Interviewer: What is the target?

Designer: It is a TrpR-like protein of the YerC/YecD family from the Microgenomates group, possibly just one domain of it.

Interviewer: Here is the target sequence: MSENFPDTKDKQLIKALASLKTPAEVQAFLRDIFTISEIKEAANRFEMARLLWSTKKSYLEIAAATKASATTVTRVADWLFKKGGSGYQVALKRLFPSKKS

And the starting nanobody: QVQLVETGGGLVQAGGSLRLSCATSGFTFDRVGDGWYRQAPGKERELVASILSKGVIIYADSVKGRFTISRDNAKNTISLEMNSLKPDDTAVYYCNIKLLENRGEDNWGQGTQVTVSS

In silico complex, binder last:
Amino acid sequence: MSENFPDTKDKQLIKALASLKTPAEVQAFLRDIFTISEIKEAANRFEMARLLWSTKKSYLEIAAATKASATTVTRVADWLFKKGGSGYQVALKRLFPSKKS
Amino acid sequence: QVQLVETGGGLVQAGGSLRLSCATSGFTFDRVGDGWYRQAPGKERELVASILSKGVIIYADSVKGRFTISRDNAKNTISLEMNSLKPDDTAVYYCNIKLLENRGEDNWGQGTQVTVSS
């Protein structure tokens, strides 16, 4: 049941994440709170979001590049562009800002 | 045809203020995000401020607290209020929108010059 996001426990986790100031601190925390498989799955989802945001590759091309199903890529796109809370967009705008060609 | 036209640039003394405006037209799809970018001579274009699809606003660290981005959907304008201007803010400022259609291409205005003298 996640209908009450963020609840008290979620807010504590969010505060912990926001307190991390360096890549080394973030890496250590991710390694402690997630399994390696969970980290790799999350990293792959972020790569799908990056390709959707920063390139004109088709959904099938992105699925091939990330070894994911087209359904998964479509779900990430829907969240990135429509349904999400803008978390992908914040990170992508900061790390891969648009450039005029 | 998507059109973005920036206005409001000019010459201002350090400590002064300017308000940039970007008139947008020529599209029917919802926006993914709106932004202001700037480019100083010999430097890469950098993000200044953006309004994202759910209303989340981000600023470059160098302008946080001094600049305010806003959007008026009824007038189809994106504005950047710039206060406490510094010589380092001198640049051409570009308006940008990213449309929802096909993940959209970035659409750019022609730019407006902002010059901050000491």

Where is the site?

Designer: It covers the target's helices and loops around L51 to I62 and F81 to K100, a lysine-rich surface. Numbering runs sequentially along each chain, without an antibody scheme. All structures and outcomes here are model predictions, untested by experiment.

Interviewer: Does V32M make a better binder?

Designer: The two are predicted to be on par. In CDR1, valine rests against the target's W53 and F81, while methionine keeps only F81. The starting sequence remains the working design.

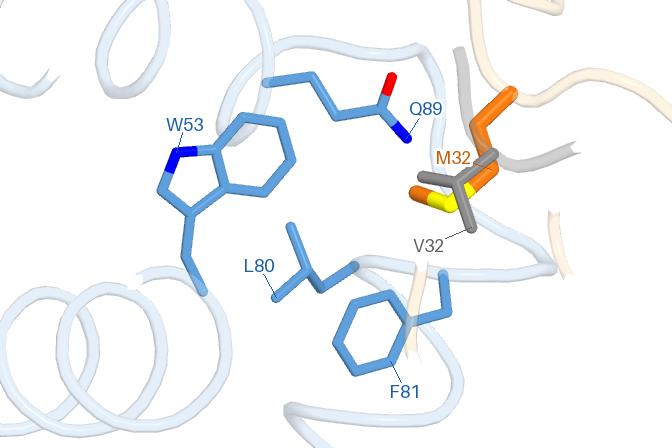
V32M near target W53 and F81, with the old side chain gray, the new one orange and target residues blue. In every panel, a dashed line is a polar contact in that particular model; the text goes by what most predictions agree on, which may be fewer bonds.

Interviewer: With S50Y, S53G and K54Q in CDR2, does the hold change?

Designer: Yes, the predicted hold is far weaker, with no reliable pose. Originally S50 grazes the target's K93, S53 hydrogen-bonds to its Q89, and K54 to its K82 backbone. Crowding or lost bonds could be responsible, but I cannot separate the substitutions.

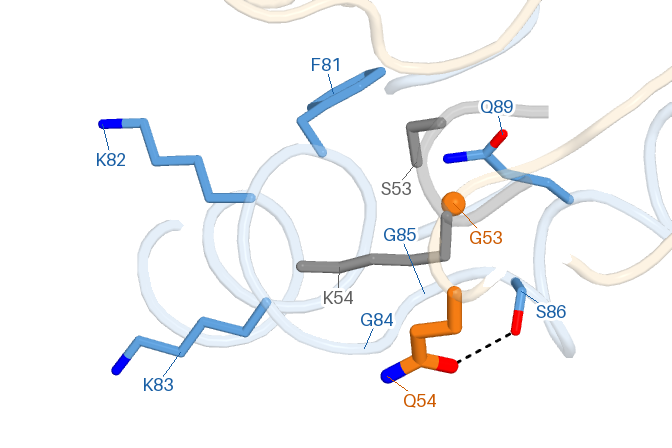
S53G and K54Q beside target K82 to S86 and Q89.

Interviewer: How well does it bind after R103W?

Designer: Far less well, by prediction. This CDR3 arginine lies against the target's L52, K56 and F81 and hydrogen-bonds to the backbone at T55 and K57. Tryptophan yields no dependable pose, perhaps because a rigid ring cannot copy that reach and bonding.

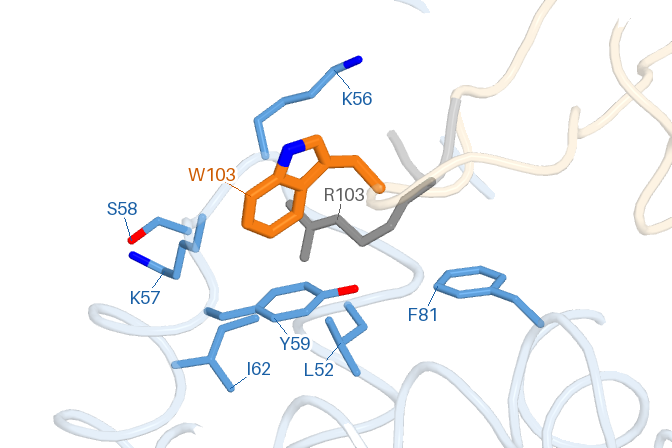
R103W among target L52, K56, K57 and F81.

Interviewer: Do D30G, V32M and K98R compromise binding?

Designer: No, this candidate is expected to match the working design. Position 30 makes no lasting contact either way. M32 adds the target's Q89 to its neighbours, and R98 in CDR3 adds a backbone hydrogen bond to the target's W53, but the binder's L100 leaves the target's F81 and K82. We keep none of them.

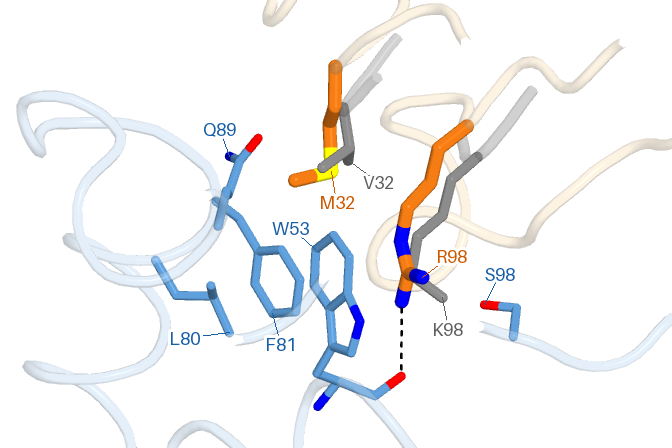
V32M and K98R near target W53, F81 and Q89.

Interviewer: Do L100R and D106E in CDR3 make a better binder?

Designer: Yes, a better one is predicted, and both enter the working design. Like aspartate, E106 hydrogen-bonds to the target's S98, but it also forms a salt bridge with K93, plausibly through its extra length. R100 keeps leucine's contacts with the target's F81 and K82, despite sharing that lysine's charge. The binder's N96 also gains a bond to the target's K93. Neither substitution can take sole credit.

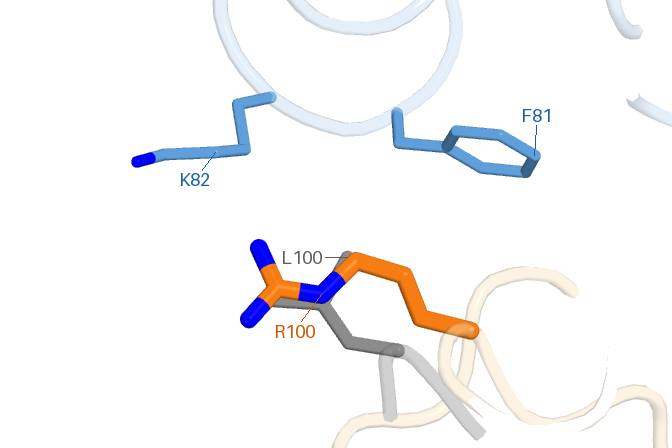
L100R beside target F81 and K82.

Interviewer: Do V32L, S50W and R103W alter the hold?

Designer: Yes, it loses much of its modelled hold. No trustworthy pose remains to show what replaces V32's contact with the target's W53, S50's brush with K93, or R103's backbone bonds. R103W was damaging alone, so this says little about the other two.

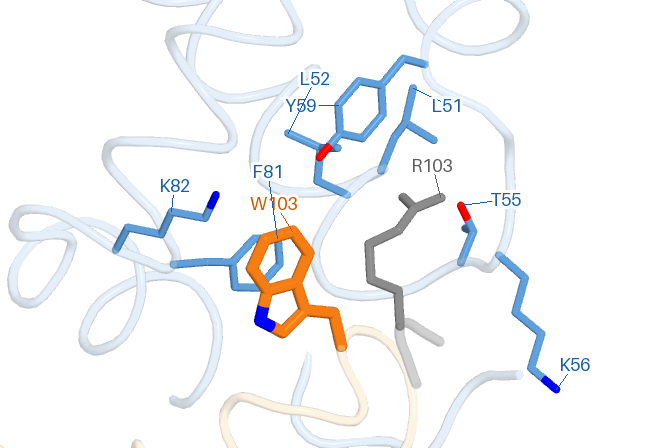
R103W near target L52, T55, K56 and F81.

Interviewer: How does it bind after V32M, G33T and K98R?

Designer: Better than before, the prediction says, so all three carry forward. Position 32 shifts from the target's W53 to F81. T33 lightly touches the target's W53, Q89 and K93, where glycine had no stable contact. R98 keeps lysine's contacts with the target's W53. Threonine may fill a small gap, but no candidate isolates it.

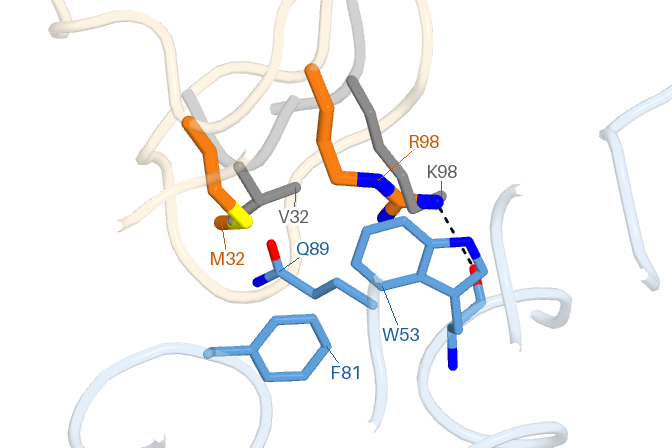
V32M and K98R with target W53, F81 and Q89.

Interviewer: Does K54S compromise binding?

Designer: Yes, it is predicted to. This CDR2 lysine hydrogen-bonds to the target's K82 backbone and rests on G85. Serine loses both contacts, though it adds a bond to the target's S86. It is probably too short to reach K82, and we keep lysine.

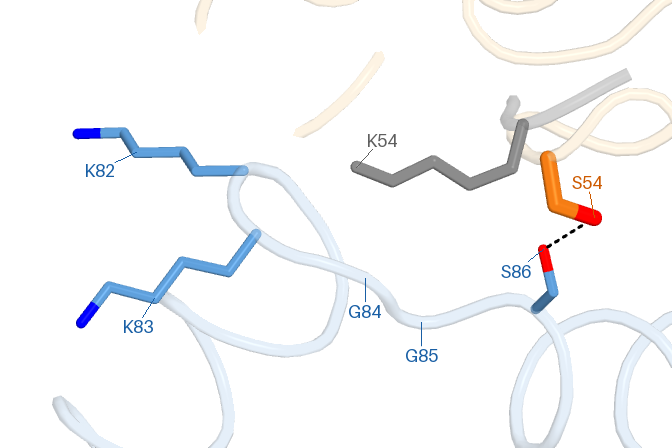
K54S beside target K82 to S86.

Interviewer: Do L52I and V56L in CDR2 make a better binder?

Designer: No, a poorer one is predicted. I52 keeps leucine's contacts with the target's S86, Q89 and V90 and adds K93. Position 56 trades a faint touch on the target's G85 and S86 for one on V90. Meanwhile the binder's S53 and K54 lose their bonds to the target's S86, so the new shapes may displace the loop.

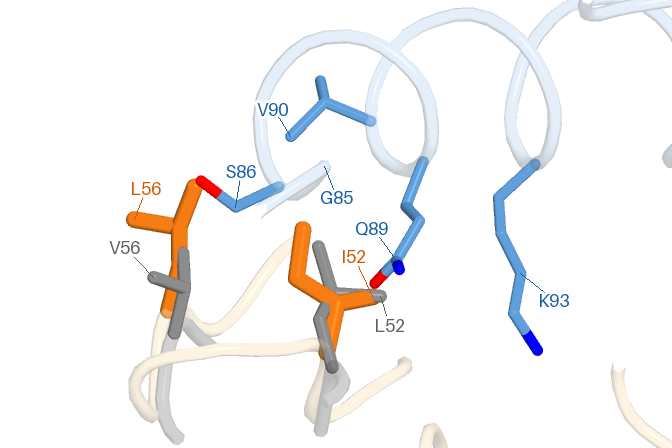
L52I and V56L near target S86, Q89, V90 and K93.

Interviewer: With R103Y and E106Y, is the hold any different?

Designer: Yes, the computed hold is much weaker. Y103 only skims the target's L52 and T55, losing arginine's backbone bonds. Y106 bonds to the target's W53, whereas glutamate bonded to S98. Either could contribute, and the new ring contacts apparently do not compensate.

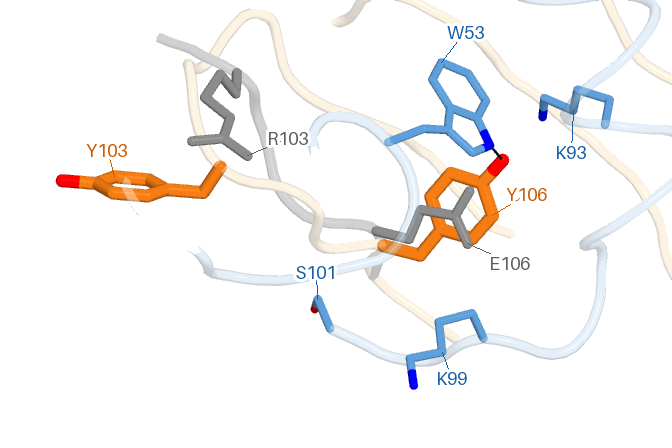
R103Y and E106Y with target W53 and K93, the old binder laid onto the new pose.

Interviewer: How does it bind after I58M, R103S and E105Q?

Designer: It is expected to bind far less well. In CDR2, M58 keeps isoleucine's contact with the target's V90 and adds R94. But S103 gives up the backbone bonds and hardly reaches the target's L52, while neutral Q105 touches its K56 without glutamate's salt bridge. Those CDR3 losses are the likelier causes.

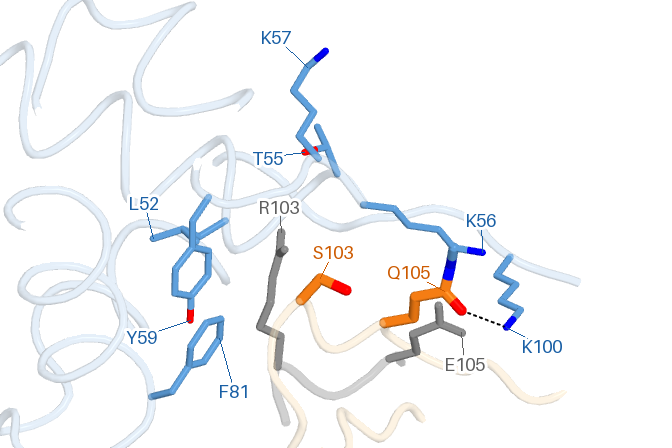
R103S and E105Q near target L52, T55, K56 and K57.

Interviewer: Do S50K and S53A compromise binding?

Designer: Yes, severely in the prediction, and no pose is convincing. S50 sits by the target's K93, where another lysine could be crowded or repelled. S53 bonds to the target's S86 and Q89, and alanine lacks its hydroxyl. Either might explain it.

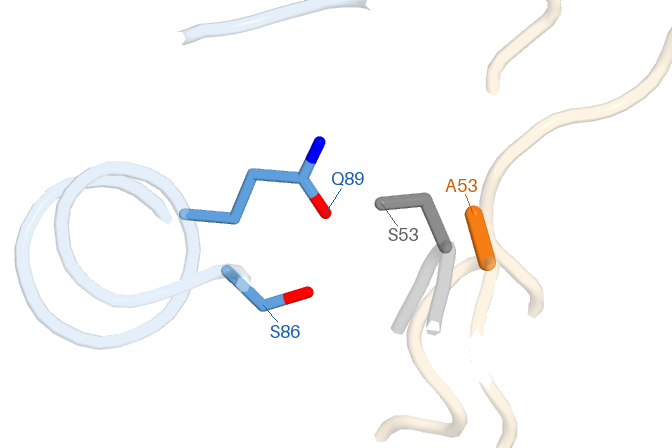
S53A by target S86 and Q89, the variant laid onto the earlier design's pose.

Interviewer: Does R103V make a better binder?

Designer: No, it is predicted to be poorer. Valine just brushes the target's L52 and F81, without arginine's bonds to the L52, T55 and K57 backbone. With tryptophan also faring badly, I infer that hydrophobic surface cannot replace a long hydrogen-bond donor here.

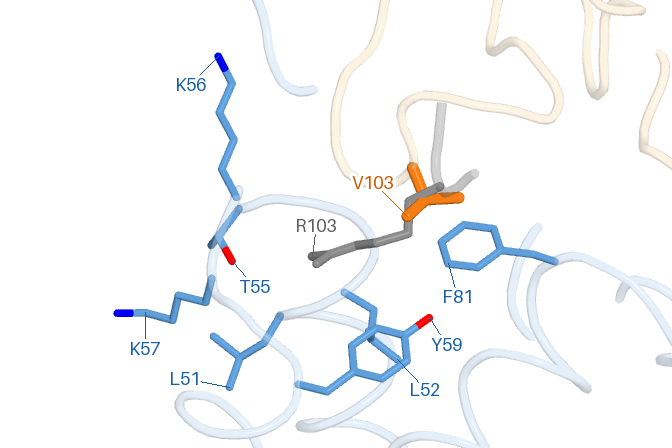
R103V among target L52, T55, K57 and F81.

Interviewer: Does E106L change the hold?

Designer: Yes, the modelled hold weakens. Leucine touches the target's S98 but cannot hydrogen-bond to it as glutamate does. An acid probably also suits the surrounding lysines, so E106 stays.

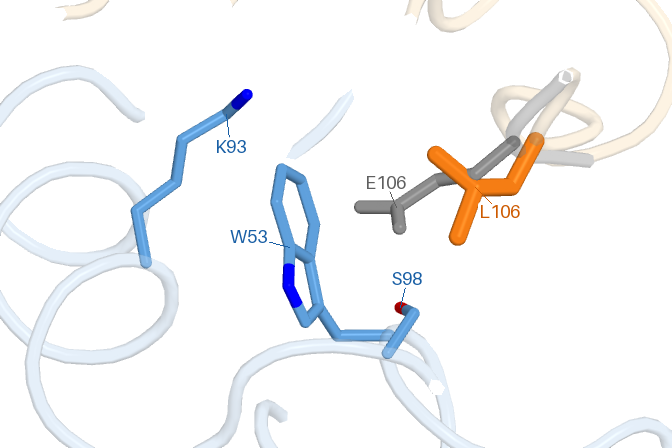
E106L near target W53, K93 and S98.

Interviewer: How does it bind after D30G?

Designer: Better, according to the prediction, and it joins the working design. Neither residue at this CDR1 position holds a target contact, so direct contacts do not explain it. Elsewhere, the binder's G104 gains a backbone bond to the target's W53, and R103 and E105 settle against its K56, while CDR2 loses bonds to its S86. Glycine may let the loops adjust, though it brought no gain in the earlier combination.

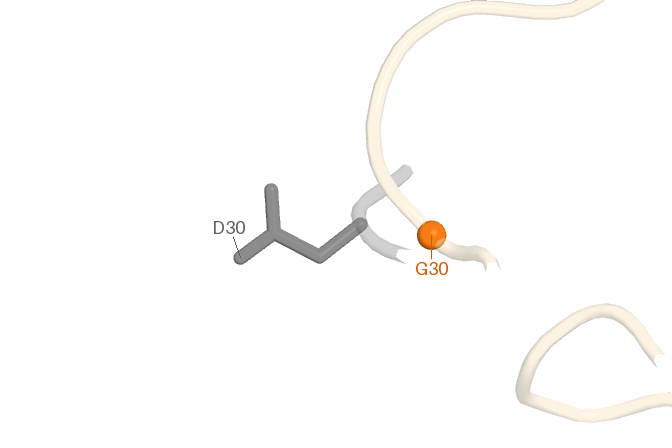
D30G, with no target residue close enough to be drawn.

Interviewer: Does N96H compromise binding?

Designer: Yes, the predicted loss is large. At the base of CDR3, asparagine hydrogen-bonds to the target's K93. Histidine lies against its S98 instead, and the framework's Y37 and L47 lose packing on the target's K93 and R94. The ring may be too bulky here.

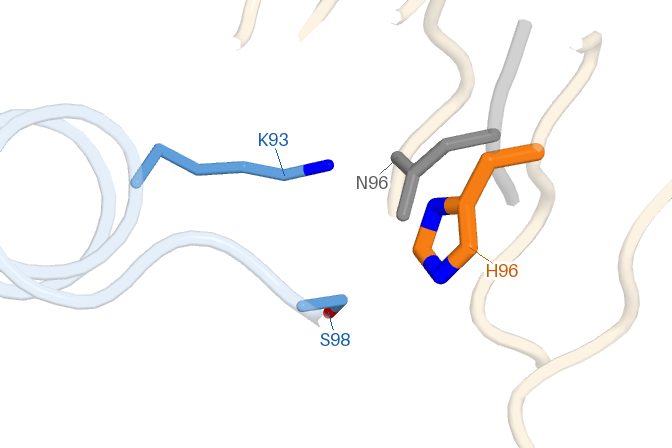
N96H near target K93 and S98.

Interviewer: Does K54S make a better binder now that G30 is present?

Designer: No, it is again predicted to be poorer. Lysine bonds to the target's backbone at K82 and G84, while serine bonds to G85 and S86. The binder's E106 also loses its salt bridge to the target's K93. Reach again seems to matter.

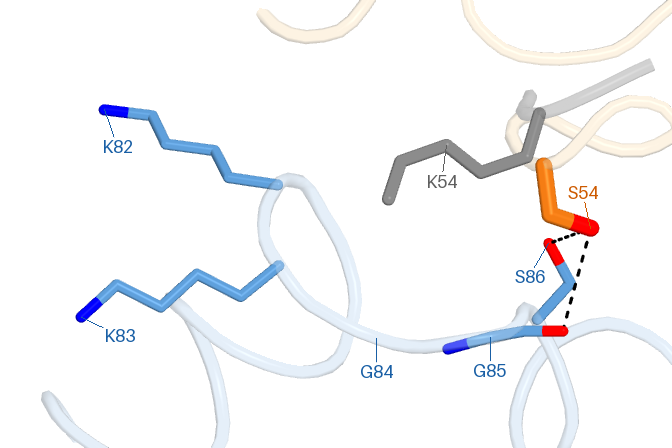
K54S alongside target K82, G84, G85 and S86.

Interviewer: Which design is best overall?

Designer: The one carrying D30G, V32M, G33T, K98R, L100R and D106E. It is predicted to bind far better than the start, with moderate confidence in the interface.

Its sequence is: QVQLVETGGGLVQAGGSLRLSCATSGFTFGRMTDGWYRQAPGKERELVASILSKGVIIYADSVKGRFTISRDNAKNTISLEMNSLKPDDTAVYYCNIRLRENRGEENWGQGTQVTVSS

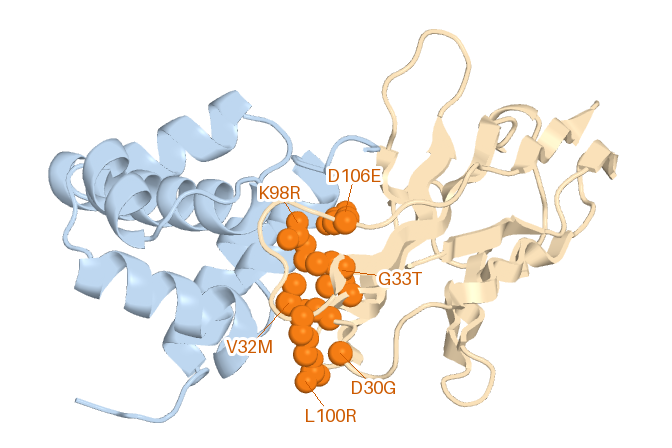
The final complex, target pale blue and binder pale orange, with side chains that differ from the start as orange spheres.

Interviewer: What does this target want from a binder?

Designer: The predictions favor long hydrogen-bond donors that reach its backbone: the binder's R103 for target L52, T55 and K57, and its K54 for target K82 and G84. They favor polar partners for the target's K93, supplied by a compact N96, T33 and an acidic E106, while E105 pairs with the target's K56. The binder's M32 and R98 cover the target's W53, its L52 and I58 meet V90, and its S53 bonds to Q89. Glycine is favored at binder position 30.

They argue against replacing R103, shortening K54, or putting a ring at 96 or a hydrophobic side chain at 106. Enlarging S50, removing the S53 hydroxyl and reshaping positions 52 and 56 also look risky, though those changes appear only in combinations.